Scientist: The target is a phage protein from Flavobacteriaceae, possibly a single domain of it: MADTKHTTFKEITKDQISNWKKTKTGLRQIEVPVDGGEPAKFIICKPTRNLLPSITQYGKDENIEALNRLLVTNCVLGGDMLYMDDDSGDMAVYLAVLAEVGKLMQAKGVISKII

The starting design is a 90-residue minibinder: SDENEKEIKALLQLIYAMDPEFAKRIKKLLRELVEAKKEGKSDEEIEEIVEKIRKLAENQSPYIQAIVSRIIKKIKLSEDSFEDLLKIMN

Structure prediction before any mutation:
């Protein structure tokens, strides 16, 4: 949810997950190890094609900050969101979550042949 | 600067997390770019290395391509601390 910076993974309901399964593509639960505690947990989805113009424009502008925020806002549906906070979060968790979203953008096993 | 180094390191870690084999290949070319900057190579020589880097990245996702472009920009704008950058490219 767009305004859920301070939510936790435990607050995610079965109804929310069911709705996301119907409305989102490539739903994944990810768990990121953290020192001395329970893993940080998130639900993510595959970036949809409608994000491509913004991704392309931010890439041309070399504005990685805006691109990362776009991906988090649209593709990190919920979880232990305090770890993602710009000021008080955890850089290693932040980067791990972005990497998992980024992996969902990659085409798998494309074979291109001249015919 | 110290902020540039931290950003470049974080961006490389992100590439490694997404595609370790691509990260290893791109680091070699990024090291070449830093070496060329350190040695005061011409703009033309710098752009030749940049083109090699962009060619290597061309089949990667738009996100990885954007990250690579940001790293290139940061290296091209660097005026010092090349030894610290070389350590990052190790």

How does it sit?

Colleague: Every structure and effect here is predicted, and none rests on a binding measurement. In binder helix 1, Leu14 and Met18 lie along the target helix running from Leu98 to Lys103. In binder helix 4, Pro62 meets target Leu52, while Tyr63 nestles among target Leu67, Leu71, Gly102 and Met105 and hydrogen-bonds to Asn68. Binder Arg70 and Lys73 form salt bridges with target Glu65 and Glu62, respectively.

Scientist: Take this design as the parent. What about Glu7→Ile, Leu14→Met, Ser61→Asn and Ile67→Ser in the binder?

Colleague: Glu7 sits near the like charge of target Glu65, and Leu14 rests on target Leu98 and Ala99. The other two make only light contact. The variant comes out far behind in the prediction. Met14 adds target Leu95 and Asn61 hydrogen-bonds to target Gln106, but binder Tyr63 loses target Gly102 and Met105, suggesting a poorer seat for the ring.

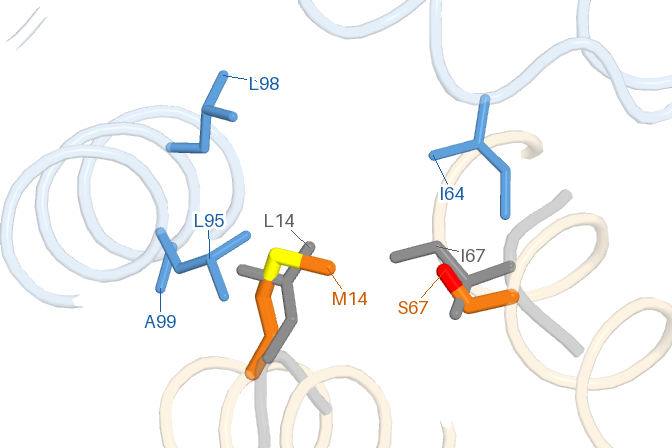
Leu14→Met and Ile67→Ser near target Ile64, Leu95, Leu98 and Ala99, with old side chains gray, new ones orange and target residues blue. In every panel, a dashed line is a polar contact in that particular model; the text counts only contacts that most of the models share.

Scientist: And Pro62→Ile, Tyr63→Ile and Arg70→Glu?

Colleague: Pro62 touches target Leu52, Tyr63 fills its hydrophobic niche, and Arg70 pairs with target Glu65. The prediction puts this far behind, with no reliable placement. Isoleucine lacks tyrosine's reach and hydroxyl, and Glu70 would face target acids; either could contribute.

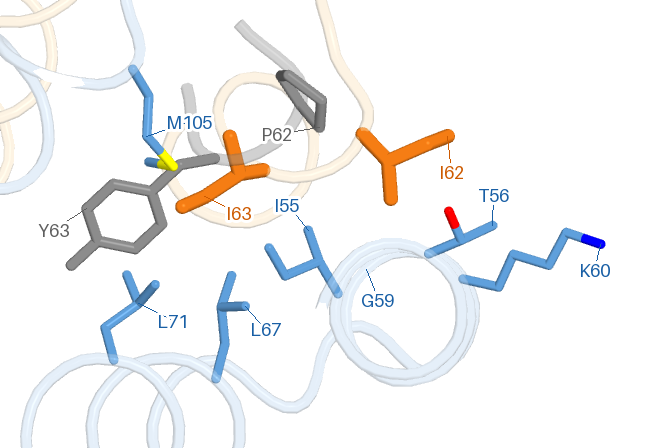
Tyr63→Ile and Pro62→Ile with target Ile55, Thr56, Leu67, Leu71 and Met105.

Scientist: How do Ala10→Ile, Met18→Glu and Asp19→Val fare?

Colleague: Met18 covers target Ala99, Gly102 and Lys103, while Ala10 and Asp19 graze target Leu95 and Gln106. They come out behind. Ile10 leans on Leu95 and Glu18 hydrogen-bonds to Gln106, but binder Leu14 and Tyr63 each lose a contact. A charge may suit the small, nonpolar Ala99–Gly102 surface poorly.

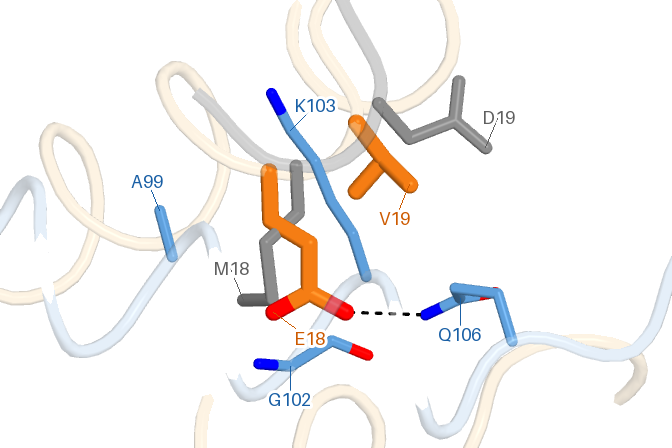
Met18→Glu and Asp19→Val beside target Ala99, Gly102, Lys103 and Gln106.

Scientist: What about Ala17→Gly, Met18→Ile and Gln60→Glu?

Colleague: Ala17's backbone hydrogen-bonds to target Lys103, Met18 lies beside it, and Gln60 skims target Gln106. This variant comes out ahead in the prediction and becomes the parent. Ile18 contacts target Ala99, Gly102 and Gln106, Gly17 loses the hydrogen bond, and Glu60 has no lasting partner. Compact isoleucine may fit this shallow surface well, though the three edits share the credit.

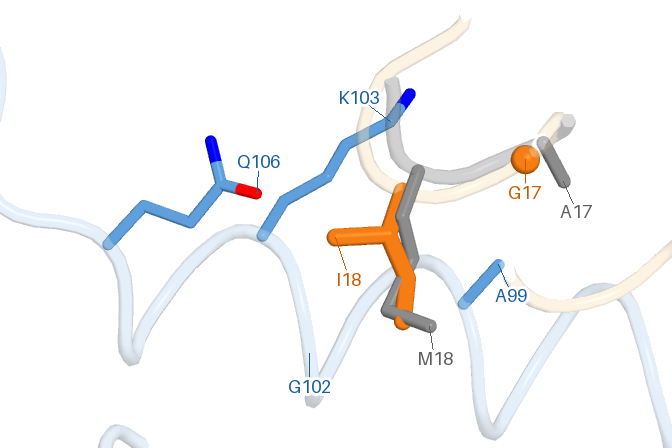
Met18→Ile and Ala17→Gly against target Ala99, Gly102, Lys103 and Gln106.

Scientist: From there, Ala10→Glu, Leu14→Phe, Ile18→Leu and Arg70→Gly?

Colleague: Ala10, Leu14 and Ile18 line the target helix from Leu95 to Gln106, and Arg70 holds its salt bridge. The result falls far behind, without a dependable pose. Reshaping both hydrophobic contacts of helix 1 may spoil their fit.

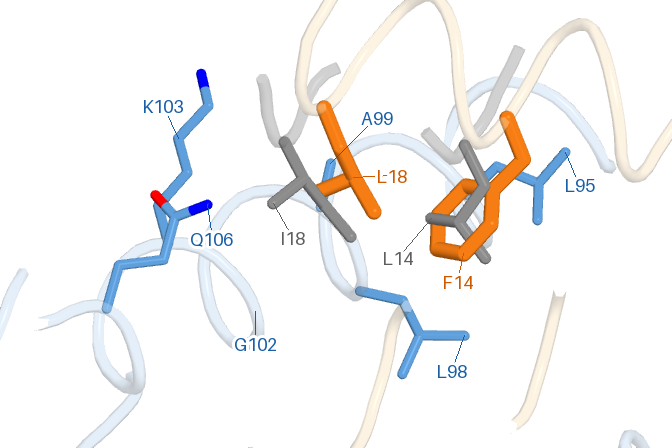
Ile18→Leu and Leu14→Phe along target Leu95, Leu98, Ala99 and Gly102.

Scientist: Suppose we take Ala10→Gly, Leu14→His, Gly17→Ile and Tyr63→Leu.

Colleague: Ala10 and Gly17 only brush the target, whereas Leu14 and Tyr63 sit against its leucines. That comes out far behind, and the docking is uncertain. Histidine is more polar than leucine, and Leu63 cannot hydrogen-bond to target Asn68, so both sites probably suffer.

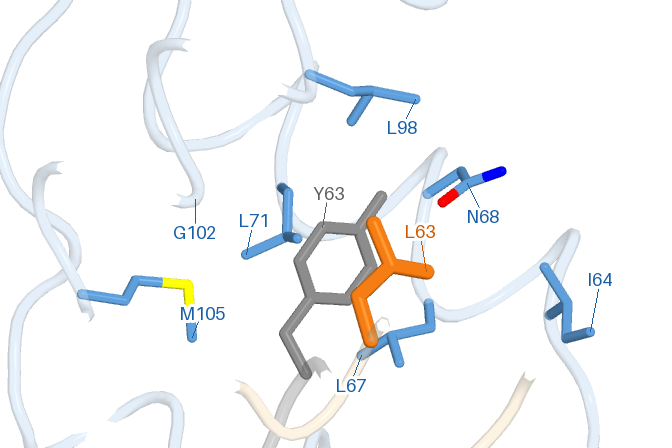
Tyr63→Leu among target Leu67, Asn68, Leu71 and Met105.

Scientist: And Leu14→Phe with Ser61→Leu and Ile64→Glu?

Colleague: Leu14 meets target Leu98 and Ala99, Ser61 now rests on target Met105, and binder Ile64 grazes target Gln106. The variant lands far behind, with no trustworthy complex. Larger side chains at 14 and 61 may crowd the target helix.

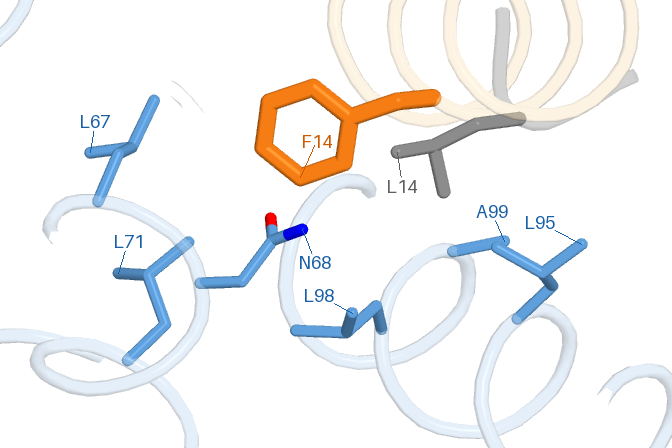
Leu14→Phe near target Leu71, Leu95, Leu98 and Ala99.

Scientist: What do Ala10→Asp, Ala66→Phe and Arg70→Met do?

Colleague: Ala10 skims target Leu95, and Ala66 target Gly59, Ile64 and Leu67. Arg70, besides its salt bridge, lies on target Ile64 and hydrogen-bonds to the target Glu62 backbone. In the prediction they come out behind. Phe66 spreads widely, from target Tyr58 to Leu67, but Met70 makes no polar bonds and Asp10 presses a charge against Leu95. Extra contact area apparently need not help.

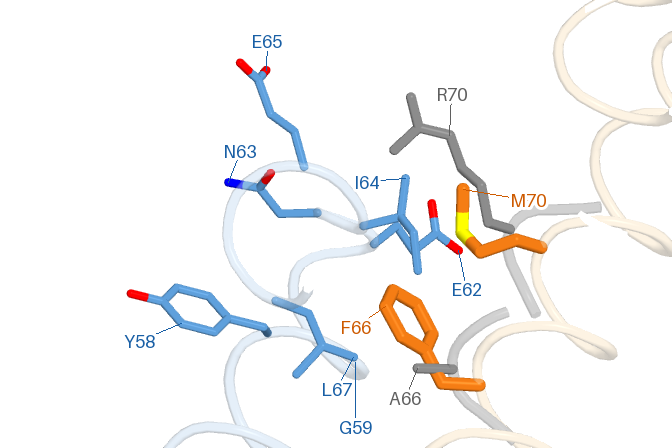
Ala66→Phe and Arg70→Met with target Tyr58, Gly59, Glu62, Ile64 and Glu65.

Scientist: How about Leu14→Asn, Tyr63→Ile, Arg70→Glu and Lys73→Arg?

Colleague: These replace two hydrophobic contacts and both salt-bridge partners of target Glu62 and Glu65. The variant finishes far behind and finds no convincing pose. Lost packing and charge repulsion are both plausible causes.

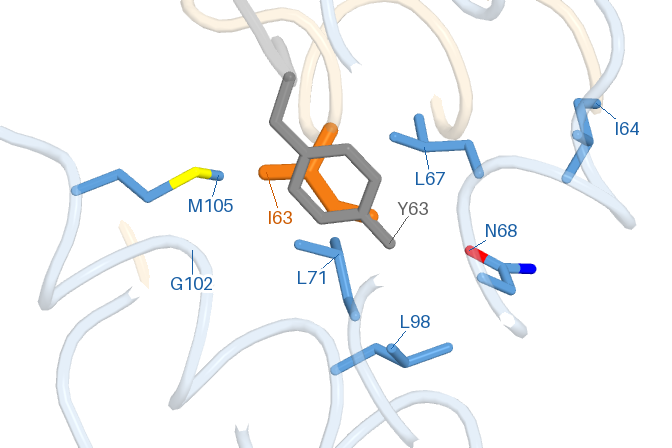
Tyr63→Ile beside target Leu67, Asn68, Leu71 and Met105.

Scientist: Then Ile18→Val, Ser61→Asp and Lys73→Tyr?

Colleague: Ile18 covers target Ala99, Gly102 and Gln106, Ser61 touches target Met105, and Lys73 pairs with target Glu62. This comes out far behind. Val18 keeps the same partners, but Asp61 only grazes Met105 and Tyr73 cannot form the salt bridge, making those two the likelier causes.

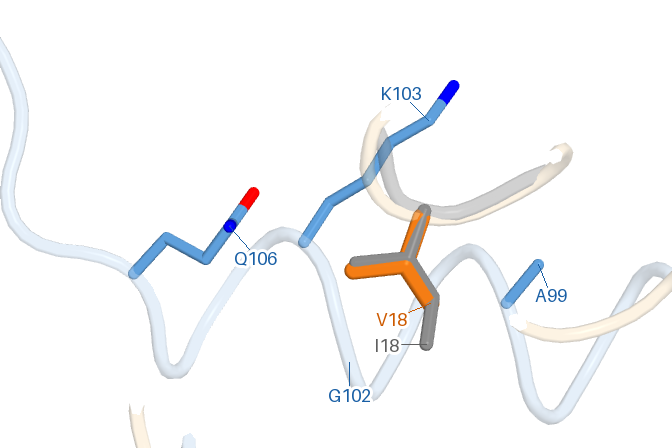
Ile18→Val facing target Ala99, Gly102, Lys103 and Gln106.

Scientist: What of Glu7→Leu, Gly17→Gln, Ser61→Leu and Arg70→Ile?

Colleague: Glu7 and Arg70 both lie near target Glu65, Gly17 skims target Ala99 and Lys103, and Ser61 meets target Met105. The prediction leaves it far behind. Gln17 contacts Ala99 and Leu61 adds target Gln106, but Ile70 forms no polar bonds and binder Tyr63 loses target Gly102. Added bulk may push the tyrosine out of place.

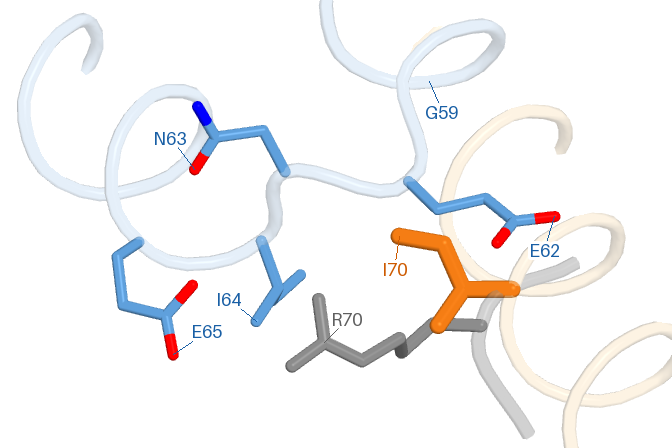
Arg70→Ile near target Glu62, Ile64 and Glu65.

Scientist: And Leu14→Trp, Gly17→Ala, Ile67→Tyr and Lys73→Arg?

Colleague: Leu14 rests on target Leu98 and Ala99, Lys73 pairs with target Glu62, and the other two touch lightly. Together they come out far behind. Arg73 keeps the bridge and Tyr67 hydrogen-bonds to target Asn68, yet Trp14 makes only glancing contact, and binder Pro62 and Tyr63 lose target Leu52 and Gly102. The large rings seem to shift the binder.

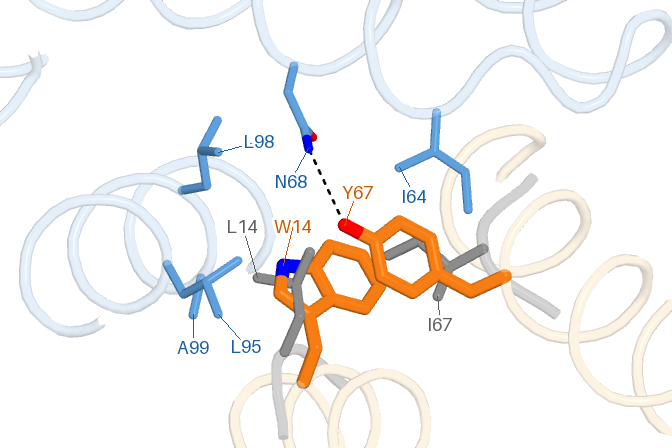
Leu14→Trp and Ile67→Tyr with target Ile64, Asn68, Leu98 and Ala99.

Scientist: What happens with Ile67→Leu, Ser69→Gly and Arg70→Gly?

Colleague: Ile67 grazes target Ile64, Ser69 grazes target Gly59 and Glu62, and Arg70 bonds to Glu62 and Glu65. The variant comes out about level, so the parent stays. Gly70 loses both bonds, while binder Leu14 gains target Leu95 and binder Glu7 no longer sits near Glu65. Those shifts may compensate; either way, Arg70 looks dispensable in this setting.

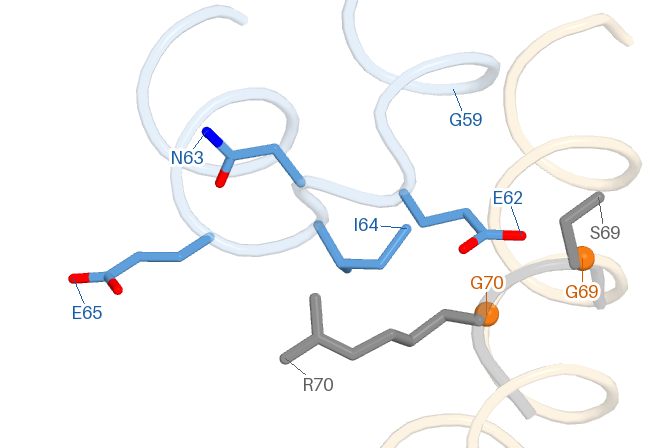
Arg70→Gly and Ser69→Gly beside target Gly59, Glu62, Ile64 and Glu65.

Scientist: And Ala10→Gly, Asp19→Val and Pro62→Ala?

Colleague: Pro62 leans on target Leu52, and the others brush target Leu95 and Gln106. This one comes out behind. Ala62 only skims target Ile55, Thr56 and Gly59, and binder Tyr63 loses target Gly102. Alanine may be too small to support this end of helix 4.

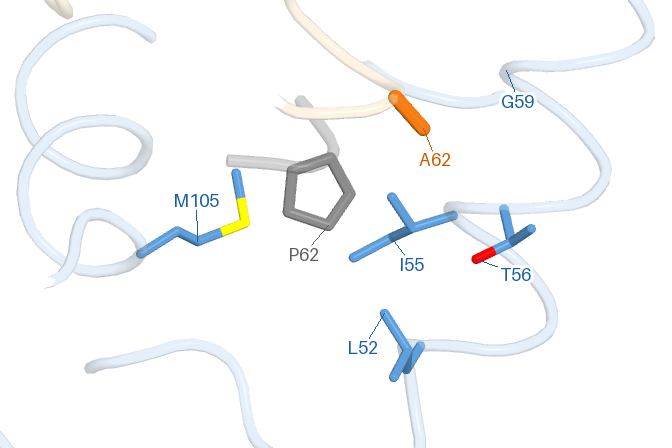
Pro62→Ala near target Leu52, Ile55, Thr56 and Gly59.

Scientist: How do Asp19→Tyr, Tyr63→Trp and Ile67→Lys compare?

Colleague: Asp19 and Ile67 lightly touch target Gln106 and Ile64, while Tyr63 occupies its niche. They end up far behind, with no well-defined binding mode. Tryptophan may be too wide and lacks the hydroxyl, so an aromatic ring alone may not suffice.

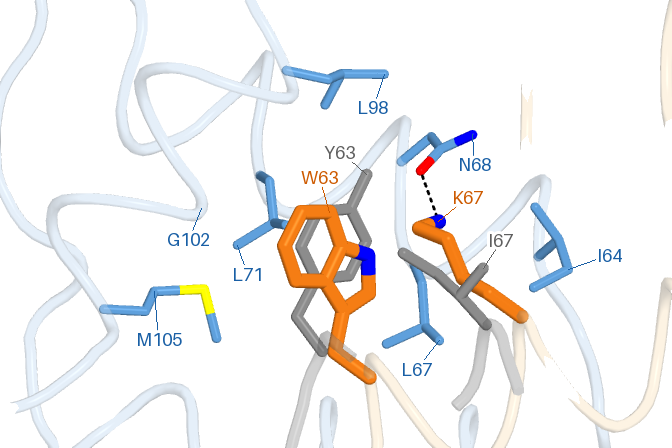
Tyr63→Trp and Ile67→Lys among target Ile64, Leu67, Asn68 and Leu71.

Scientist: What about Glu7→Ala, Asp19→Leu and Arg70→His?

Colleague: Glu7 and Arg70 both approach target Glu65, and Asp19 skims target Gln106. The prediction places this behind. Ala7 removes the like charge and Leu19 settles against Gln106, but His70 keeps only target Ile64. The lost bonds may matter, though the glycine variant managed without them, so a hydrophobic residue in the loop is also suspect.

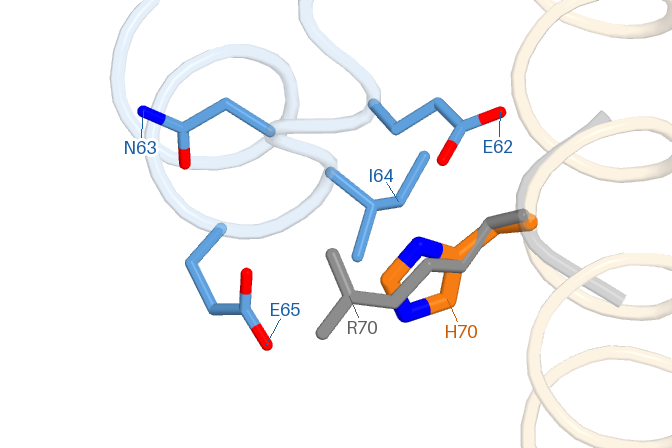
Arg70→His with target Glu62, Ile64 and Glu65.

Scientist: And Ile18→Tyr, Ser61→Asp and Ser69→Ala?

Colleague: Ile18 and Ser61 lie against the target helix around Gly102 and Met105, and Ser69 brushes target Glu62. The variant comes out far behind, its placement unresolved. Tyr18 may overfill a shallow site, but Asp61 also appears in an earlier variant that falls far behind.

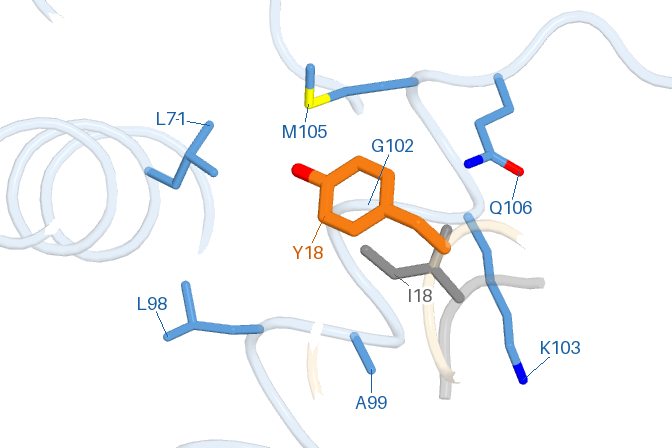
Ile18→Tyr against target Ala99, Gly102, Met105 and Gln106.

Scientist: What comes of Leu11→Asn, Asp19→Asn, Pro62→Leu and Leu86→Ile?

Colleague: Leu11 and Asp19 graze target Ile64 and Gln106, Pro62 meets target Leu52, and Leu86 in helix 5 has no steady partner. This comes out ahead in the prediction and is the new parent. Leu62 rests on target Ile55 instead, binder Glu60 gains a hydrogen bond to Gln106, and both asparagines stay peripheral. The hydrophobic pairing and new bond could explain it, though no edit is isolated.

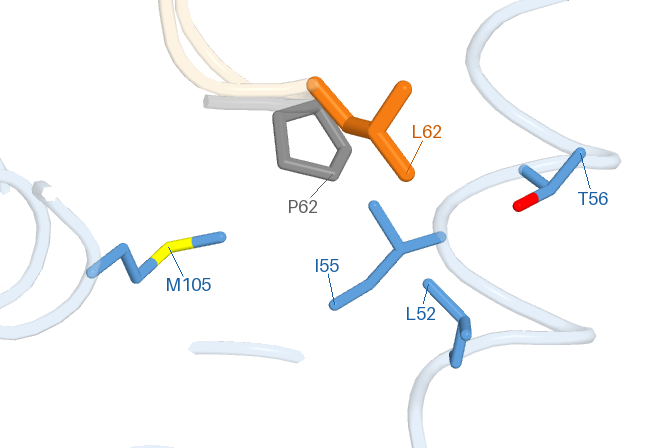
Pro62→Leu beside target Leu52, Ile55, Thr56 and Met105.

Scientist: From that parent, Asn19→Glu, Ile67→Val and Arg70→Met?

Colleague: Asn19 and Ile67 skim target Gln106 and Ile64, and Arg70 still bonds to target Glu62 and Glu65. It comes out behind. Met70 retains only Ile64, and binder Leu62 loses target Ile55, perhaps undoing part of the previous gain.

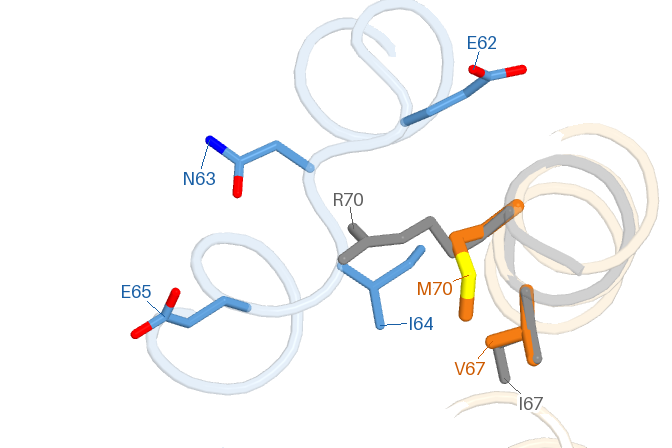
Arg70→Met and Ile67→Val near target Glu62, Ile64 and Glu65.

Scientist: Which design is best overall?

Colleague: The current parent, which comes out ahead of the start and has a confidently predicted interface. It carries Leu11→Asn, Ala17→Gly, Met18→Ile, Asp19→Asn, Gln60→Glu, Pro62→Leu and Leu86→Ile: SDENEKEIKANLQLIYGINPEFAKRIKKLLRELVEAKKEGKSDEEIEEIVEKIRKLAENESLYIQAIVSRIIKKIKLSEDSFEDLIKIMN

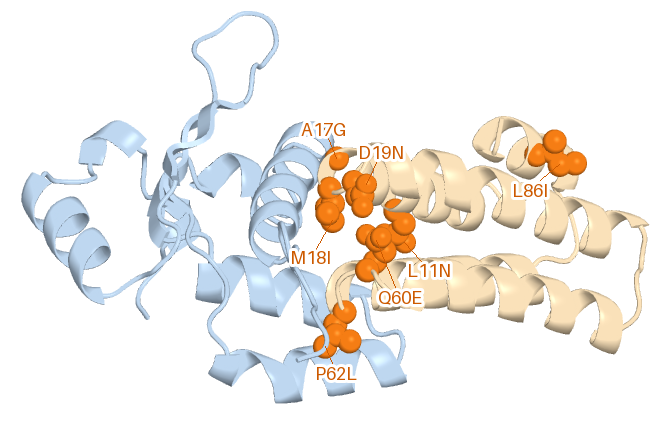
The whole final complex, with the target pale blue, the binder pale orange and side chains that differ from the start as orange spheres.

Scientist: So what does this target want from a binder?

Colleague: The predictions favor tyrosine at binder position 63, fitted among target Leu67, Leu71, Gly102 and Met105 and bonded to Asn68. They favor medium-sized aliphatic side chains around it: Leu14 on target Leu98 and Ala99, Ile18 over target Ala99 and Gly102, and Leu62 on target Ile55. Small, polar Ser61 joins binder Glu60 in hydrogen-bonding to target Gln106. At the target's acidic edge, binder Lys73 and Arg70 suit Glu62 and Glu65, although one variant stays level without the arginine.

Every variant that replaces binder Leu14, Ser61 or Tyr63 falls far behind, always alongside other edits. The predictions therefore argue against changing those three, putting large rings on the contact face of helix 1, or setting acids opposite the target's glutamates, and against adding contacts that unseat the tyrosine.